A nanobody against glycine cleavage system H protein

The starting design was a 115-residue nanobody with no well-defined modelled position on its target, the glycine cleavage system H protein from Bdellovibrionales. Every structure and outcome here was computed, and none was measured.

Target: MGFHVPEDLYYTKEHEWAQVDENIVTVGLTEFAQDQLGEVVYVDLPEEGQKVTQGQTFGVVESVKAVSDLFAPVSGTVIEVNSSLLDDPSSLNDDPNNDGWLVRIEMDSEKELANLLRAPEYKKLISEK

Starting nanobody: QVQLVESGGGLVQAGGSLRLSCAASGFTINTGRIAWYRQAPGKEREWVAAIDMKRGTIKYADSVKGRFTISRDNAKNTVYLQMNSLKPEDTAVYYCYVWIGGSYWGQGTQVTVSA

Folding the sequences together gives this model.
């Protein structure tokens, strides 16, 4: 009935999703976020090895109509960056939950997951606008 | 202390030209990406062009390709937007923008193109 919100993910209030597999967290933008942004023209992501902090900006997405900071869902070290987005960011719009992933973070502490939303809370957030 | 200051806006007749400047301080432009956006009254902000020194690329919005040229002067730490063949629909406040650990916008410079 609306945007696709996978049940197995964690979410930020800033519209990032986080997929947790042991201590590795894959981060991307939600379907709602890419819809609000419109056509993405540029993304700037951190380098591998860079430290990120939960709730702090780690990058930026620029679209034809807006600029949006990217906020880290967890603290840790960036271990992989989706370099295809640096050349052609269209997957952020076309396949936000799969090919449109942004970074992978080796998280410092799973305790920070308690600060994130699960799908029911995130669905409520985006339905209230 | 990252700052961007636009200048060079003004009133020009359709078909005319203007050159905008974006003077940067608090960072060195040769390592980053600077974008130009514009916003007309009552409309959403619109991406116009960008120069990315990190990737070595320059990109333009379709609406300005062939008419606008972005360039830089590293010694002056300044990015330029040369706007030729101006149209009334180019009327807007033009902003330069950089992301360097956070988003930074200039104050804007008004461009008005009369028919």
């Amino acid at each position: 009935m609306g945007f696709h919100v996978p049940e197995d993910l964690y979410y930020t209030k800033e519209h990032e999703w986080a997929q947790v597999d042991e201590n590795i967290v894959t981060v991307g933008l939600t379907e709602f976020a890419q819809d609000q942004l419109g056509e993405v023209v540029y993304v700037d992501l951190p380098e591998e090895g860079q430290k990120v902090t939960q709730g702090q900006t780690f990058g930026v997405v620029e679209s034809v109509k807006a600029v949006s900071d990217l906020f880290a869902p967890v603290s840790g070290t960036v271990i992989e960056v989706n370099s295809s987005l640096l050349d052609d960011p269209s997957s952020l719009n076309d396949d936000p939950n799969n090919d449109g992933w942004l970074v992978r973070i080796e998280m410092d502490s799973e305790k920070e997951l308690a600060n994130l939303l699960r799908a029911p809370e995130y669905k409520k957030l985006i339905s209230e606008k | 202390q990252v700052q961007l200051v636009e200048s060079g806006g003004g009133l020009v007749q359709a078909g005319g030209s203007l050159r905008l400047s974006c003077a940067a301080s608090g960072f060195t432009i040769n390592t980053g990406r600077i974008a130009w956006y514009r916003q007309a009254p009552g409309k959403e902000r619109e991406w116009v062009a960008a120069i990315d020194m990190k990737r070595g690329t320059i990109k333009y919005a379709d609406s300005v390709k062939g008419r606008f040229t972005i360039s830089r002067d590293n010694a002056k730490n300044t990015v330029y937007l040369q706007m030729n063949s101006l149209k009334p629909e180019d009327t807007a406040v033009y902003y330069c923008y950089v992301w360097i650990g956070g988003s930074y916008w200039g104050q804007g410079t008004q461009v008005t193109v009369s028919a």

Residues are numbered sequentially along each chain, not by an antibody scheme. Each trial made two edits to the incumbent, the best design so far. CDR1, CDR2 and CDR3 are the nanobody's variable loops, carried on its framework.

The first trial put tyrosine in place of Arg33 in CDR1 and arginine in place of Ser103 in CDR3; the predicted consequence was weakened binding. Neither design settled on the target, so contacts could not explain the difference.

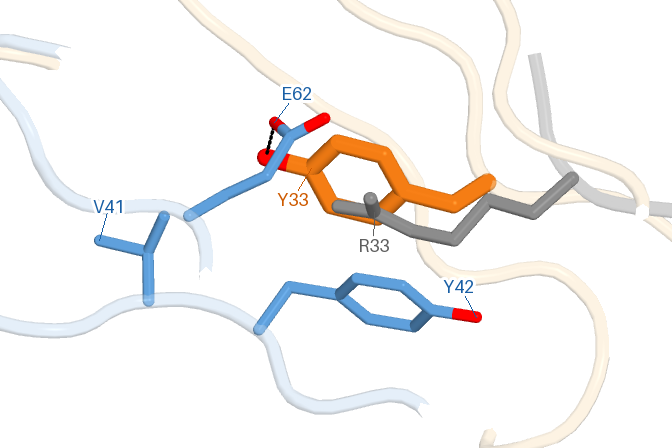
Tyrosine in place of Arg33 near target Val41, Tyr42 and Glu62, with the old side chain gray, the new one orange and the target blue. In every panel, a dashed line is a polar contact in that particular model; the discussion ignores those that don't recur across predictions.

In silico, tryptophan in place of Arg33 and threonine in place of Arg55 in CDR2 lowered affinity. Two positive charges were removed, but again no reliable placement revealed their role. The starting design remained the incumbent.

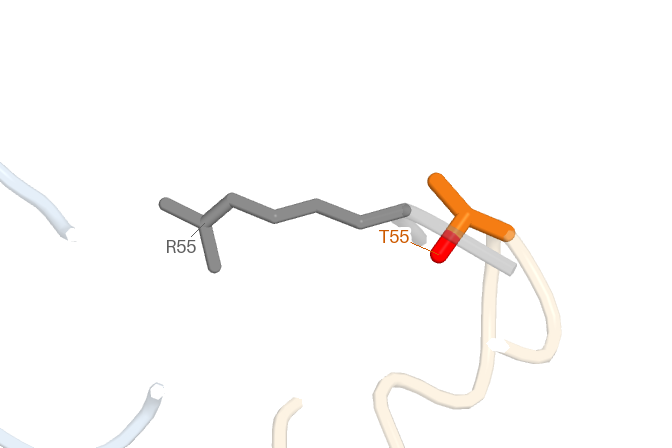
Threonine in place of Arg55, with the old binder laid onto the new pose and no target residue close enough to draw.

With threonine in place of Trp99 and isoleucine in place of Ser103, both in CDR3, the binder was predicted to outperform the incumbent. A defined interface appeared: Thr99 rested on target Val60, and Ile103 on target Val67 and Ser68. Isoleucine's branched hydrocarbon plausibly suited that valine better than a small hydroxyl did. Both edits were kept.

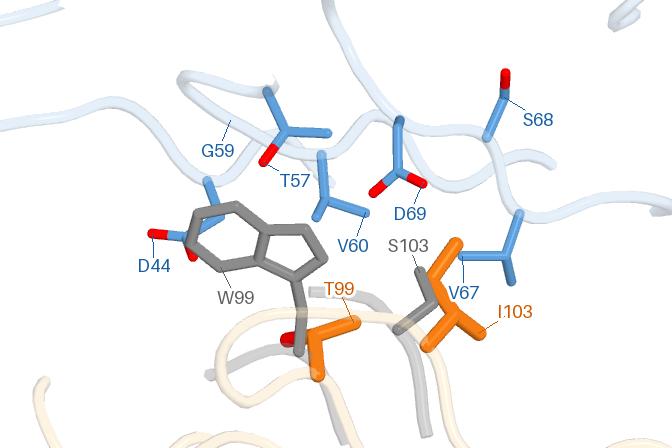
Threonine in place of Trp99 and isoleucine in place of Ser103, near target Val60, Val67 and Ser68.

Once tryptophan returned in place of Thr99 and arginine went in place of Gly101 in CDR3, the modelled binder held the target far more tightly. Threonine had reached only Val60, whereas tryptophan covered target Thr57, Phe58, Gly59 and Val60 and hydrogen-bonded to Asp69. Arg101 merely grazed Thr57, where glycine had made no lasting contact. The broad indole ring, with its hydrogen-bond donor, seemed the likelier contributor, and both edits were carried forward.

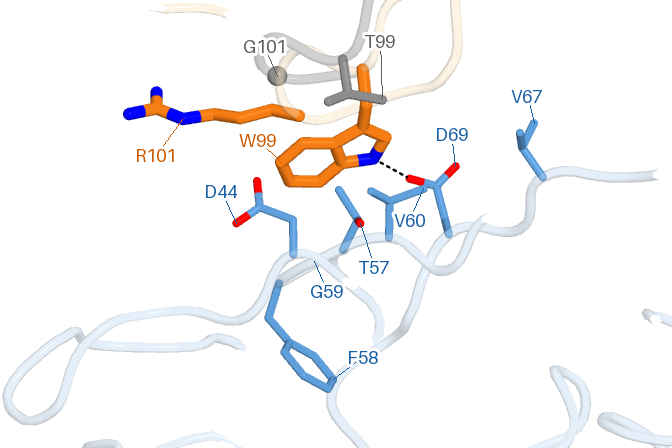
Tryptophan in place of Thr99 and arginine in place of Gly101, near target Thr57, Phe58, Gly59, Val60 and Asp69.

Relative to this incumbent, alanine in place of Gly102 in CDR3 and serine in place of Ile103 made the predicted interaction much weaker. Ile103 had lain against target Val67, Ser68 and Asp69, while Gly102 brushed Thr57 and Asp69. The variant had no dependable placement, perhaps through lost nonpolar contact, a stiffer loop, or both.

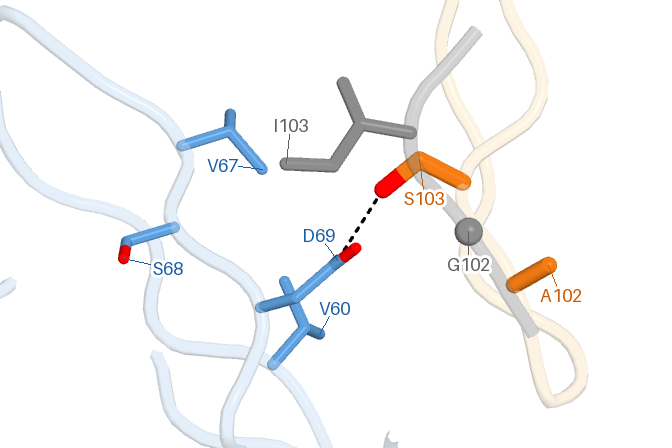
Alanine in place of Gly102 and serine in place of Ile103, near target Val67, Ser68 and Asp69.

The computed consequence of serine in place of Asn30 and asparagine in place of Gly32, both in CDR1, was strengthened binding. Neither position touched the target steadily before or after, but the binder's Arg55 gained a hydrogen bond to the backbone of target Val43. Any benefit was probably indirect, perhaps through loop shape. This variant became the incumbent.

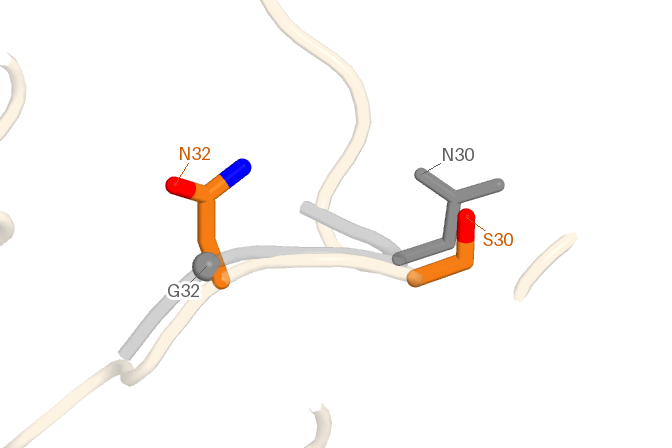
Serine in place of Asn30 and asparagine in place of Gly32, with no target residue close enough to draw.

In silico, glycine in place of Arg101 and serine in place of Ile103 lowered affinity sharply. Position 101 still skimmed target Thr57, but position 103 exchanged its packing for a hydrogen bond to target Asp69. The binder's Tyr97 lost its bond to target Glu62, and its Tyr37 switched from the Ser63 backbone to Glu62. The new polar contacts apparently could not replace isoleucine's fit.

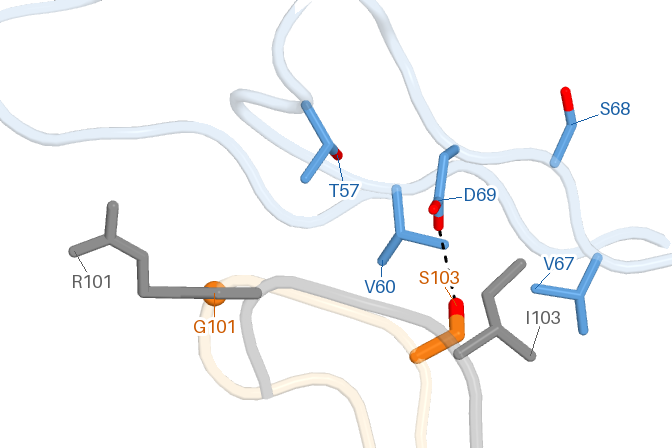
Glycine in place of Arg101 and serine in place of Ile103, near target Thr57, Val67, Ser68 and Asp69.

Given arginine in place of Gly102 and leucine in place of Ile103, the binder was predicted to fall far short of the incumbent. It no longer docked reliably. Leucine kept the hydrophobic character, so either its different branching mattered or arginine was unsuited to the glycine's place beside target Thr57 and Asp69.

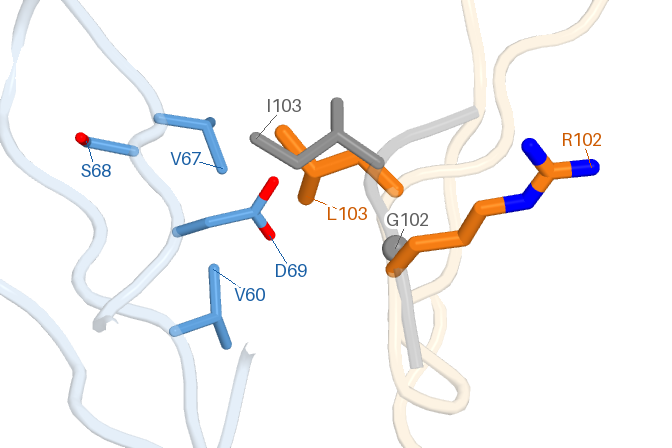
Arginine in place of Gly102 and leucine in place of Ile103, near target Val67, Ser68 and Asp69.

With aspartate in place of Trp99 and methionine in place of Ile103, the modelled binder held on far more loosely. Its position became uncertain. Aspartate removed the ring covering target Phe58, Gly59 and Val60, and risked repelling Asp69, tryptophan's hydrogen-bond partner. Methionine's own effect could not be separated out.

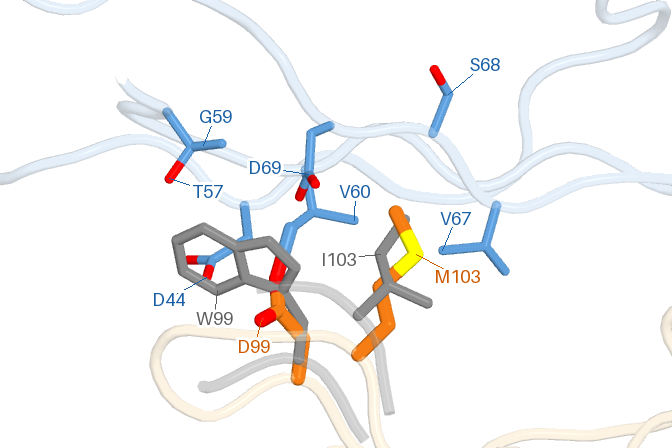
Aspartate in place of Trp99 and methionine in place of Ile103, near target Gly59, Val60, Val67 and Asp69.

Relative to the incumbent, asparagine in place of both Arg33 and Gly102 made the computed interaction far weaker. Arg33 had leaned on target Tyr42 and Glu62, forming a salt bridge, a pairing of opposite charges, with the latter. Short, neutral asparagine could not supply that pairing, and no convincing binding arrangement remained.

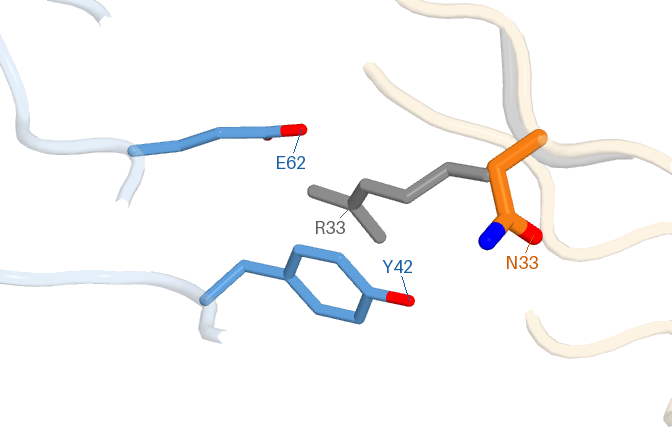
Asparagine in place of Arg33, laid onto the earlier design's pose near target Tyr42 and Glu62.

The predicted consequence of isoleucine in place of Asp52 in CDR2 and serine in place of Gly102 was greatly weakened binding. Ile52 packed against target Tyr42, which aspartate had only grazed, but the binder's Arg55 lost both its contact with that ring and its bond to the Val43 backbone. Ser102 brushed target Asp69, and the backbone of Arg101 gained a bond to target Thr57. The new contacts may have come at the expense of better ones.

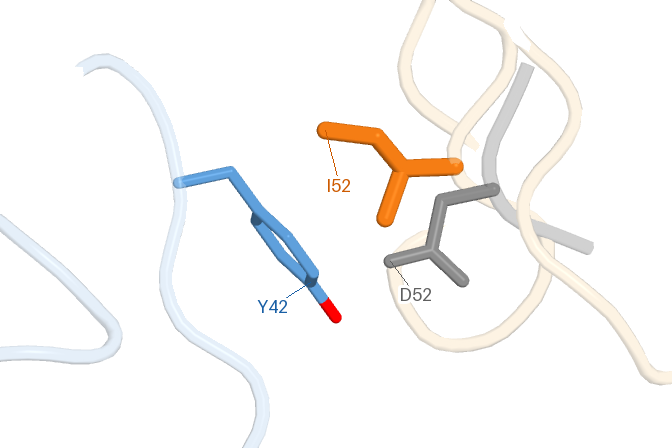
Isoleucine in place of Asp52, beside target Tyr42.

In silico, tryptophan in place of Arg33 and leucine in place of Arg101 cut affinity steeply. The model could no longer place the binder with confidence. Since Arg101 had scarcely touched the target, losing the salt bridge from Arg33 to target Glu62 was the more evident explanation.

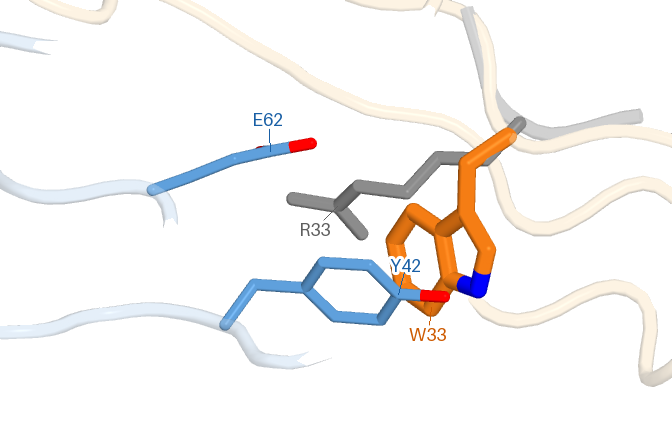
Tryptophan in place of Arg33, laid onto the earlier design's pose near target Tyr42 and Glu62.

With tyrosine in place of Asp52 and serine in place of Tyr97 in CDR3, the binder was predicted to do much worse than the incumbent. Tyr97 had hydrogen-bonded to target Glu62 and packed against it and Val67; serine made no lasting contact. Tyr52 met target Tyr42 and bonded to Glu62, but the binder shifted. Despite other new hydrogen bonds, its Arg33 left Tyr42 and its Tyr37 left Ser63 and Val67, suggesting a poorer overall fit.

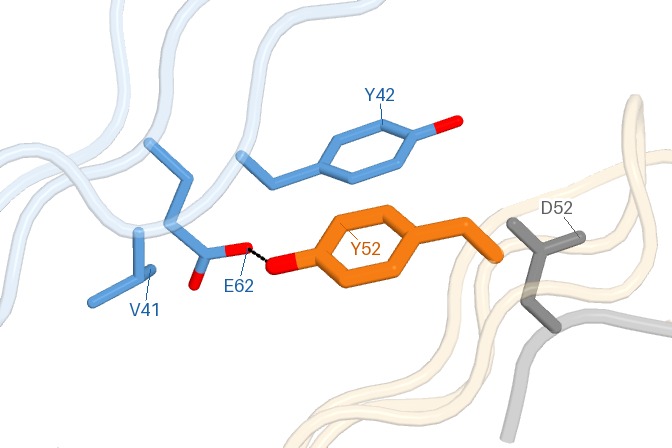
Tyrosine in place of Asp52, near target Val41, Tyr42 and Glu62.

Once phenylalanine went in place of Arg33 and asparagine in place of Ile103, the modelled binder gripped far more loosely. No trustworthy placement survived. The pair removed a positive charge beside target Glu62 and a nonpolar group beside Val67, and either could have mattered.

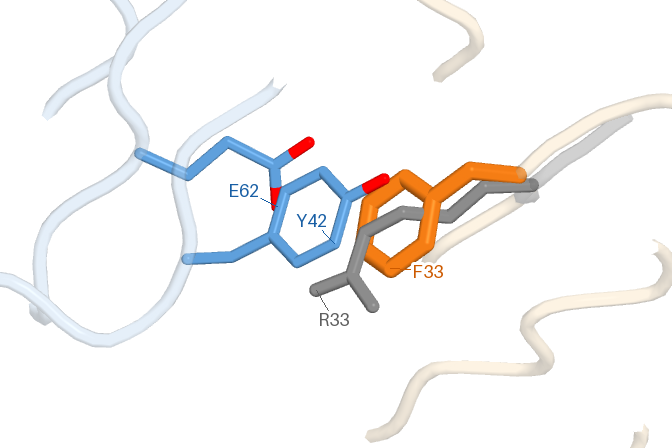
Phenylalanine in place of Arg33, laid onto the earlier design's pose near target Tyr42 and Glu62.

Relative to the incumbent, serine in place of Trp99 and asparagine in place of Ile103 made the predicted interaction much weaker. Ser99 only skimmed target Val60, and Asn103 only Val67 and Asp69. The binder's Glu44 lost its salt bridge to target Lys65, and its Tyr37 and Arg55 lost their bonds to the target backbone, though Tyr37 gained one to Glu62. Poor CDR3 packing seemed to unsettle the wider interface.

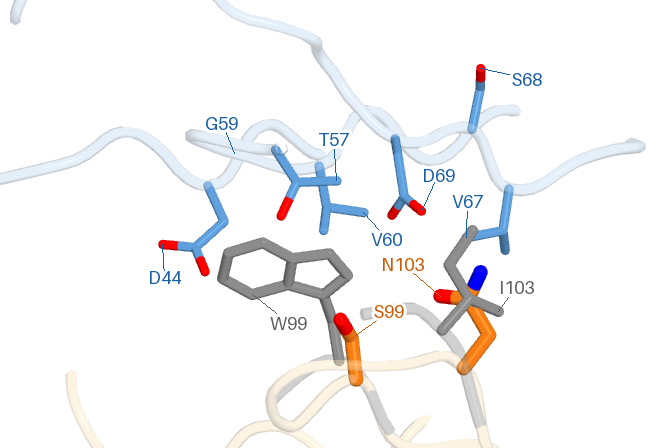
Serine in place of Trp99 and asparagine in place of Ile103, near target Val60, Val67 and Asp69.

The computed consequence of glycine in place of Arg55 and aspartate in place of Tyr97 was severely weakened binding. Arg55 had lain against target Tyr42 and Leu86 and bonded to the backbones of Val43 and Leu86, none of which glycine's missing side chain could reproduce. Aspartate probably also repelled target Glu62. The binder's placement became unreliable.

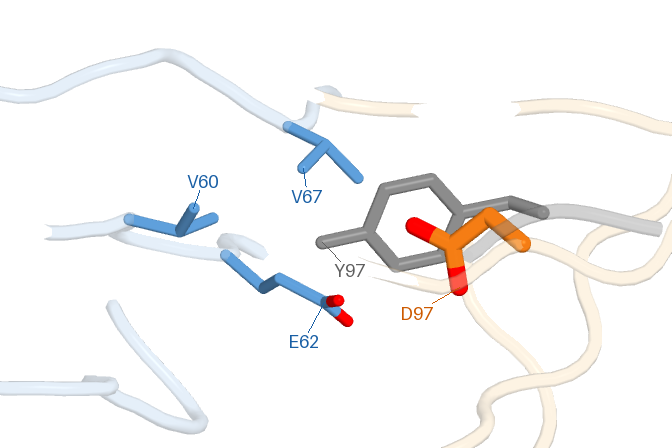
Aspartate in place of Tyr97, near target Val60, Glu62 and Val67.

In silico, proline in place of Tyr97 and methionine in place of Gly102 reduced affinity greatly. No clear docking position remained. Proline lacked the hydroxyl that had bonded to target Glu62, and both edits may have distorted CDR3.

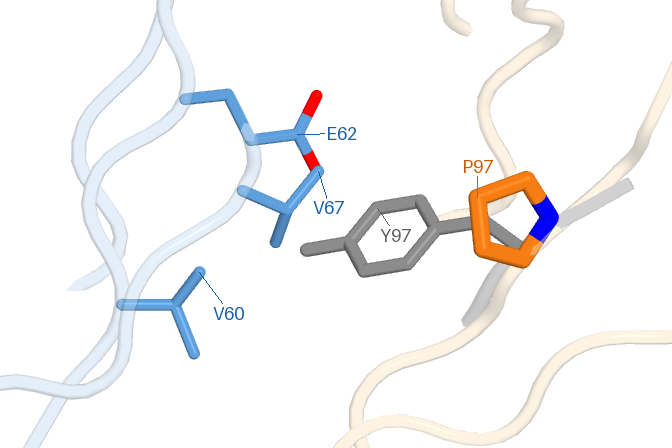
Proline in place of Tyr97, near target Val60, Glu62 and Val67.

With leucine in place of Arg33 and glutamate in place of Arg55, the binder was predicted to trail the incumbent by a wide margin. Its placement was again uncertain. Leucine could not pair with target Glu62, and glutamate could not donate arginine's hydrogen bonds to the target backbone.

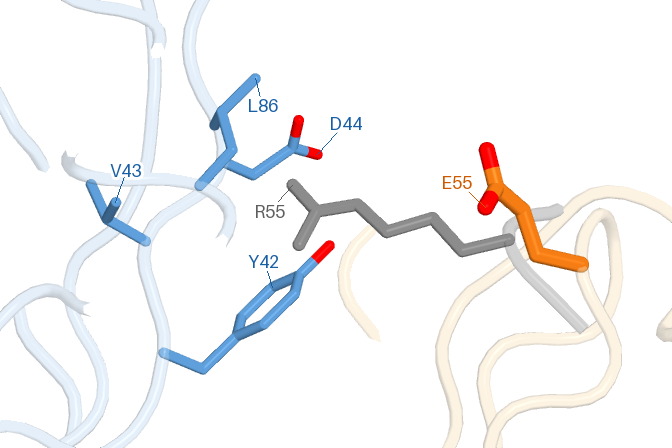
Glutamate in place of Arg55, laid onto the earlier design's pose near target Tyr42, Val43, Asp44 and Leu86.

The best design overall came from the sixth trial. It differed from the start by Ser30, Asn32, Arg101 and Ile103, had a confidently modelled interface, and was predicted to bind far better.

Final nanobody: QVQLVESGGGLVQAGGSLRLSCAASGFTISTNRIAWYRQAPGKEREWVAAIDMKRGTIKYADSVKGRFTISRDNAKNTVYLQMNSLKPEDTAVYYCYVWIRGIYWGQGTQVTVSA

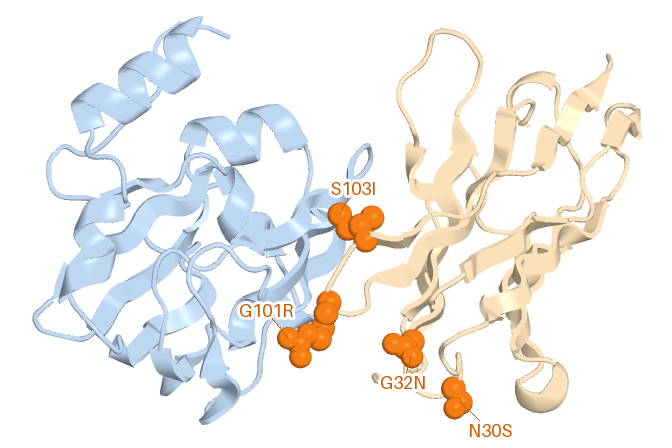
The final complex, with the target pale blue, the binder pale orange and side chains that differ from the start as orange spheres.

Because edits came in pairs, individual preferences remain inferences. The predictions favor covering the target's exposed strands with tryptophan at binder position 99, over Phe58 to Val60 and bonded to Asp69, and isoleucine at 103, against Val67 to Asp69. They favor arginine at 33 and tyrosine at 97 to engage target Glu62, and arginine at 55 to pack on Tyr42 and bond to the Val43 and Leu86 backbones.

The binder's unedited framework also carried the modelled interface: Tyr37 and Trp105 lay on target Val67, Tyr37 bonded to the Ser63 backbone, Trp47 packed on Val64 with a backbone hydrogen bond, and Glu44 paired with Lys65.

The predictions favor keeping glycine at binder position 102, where every replacement came in a much poorer variant. They argue against bulky groups at 52, small polar side chains at 97, 99 or 103, removing the arginines at 33 or 55, and acidic groups facing target Glu62 or Asp69.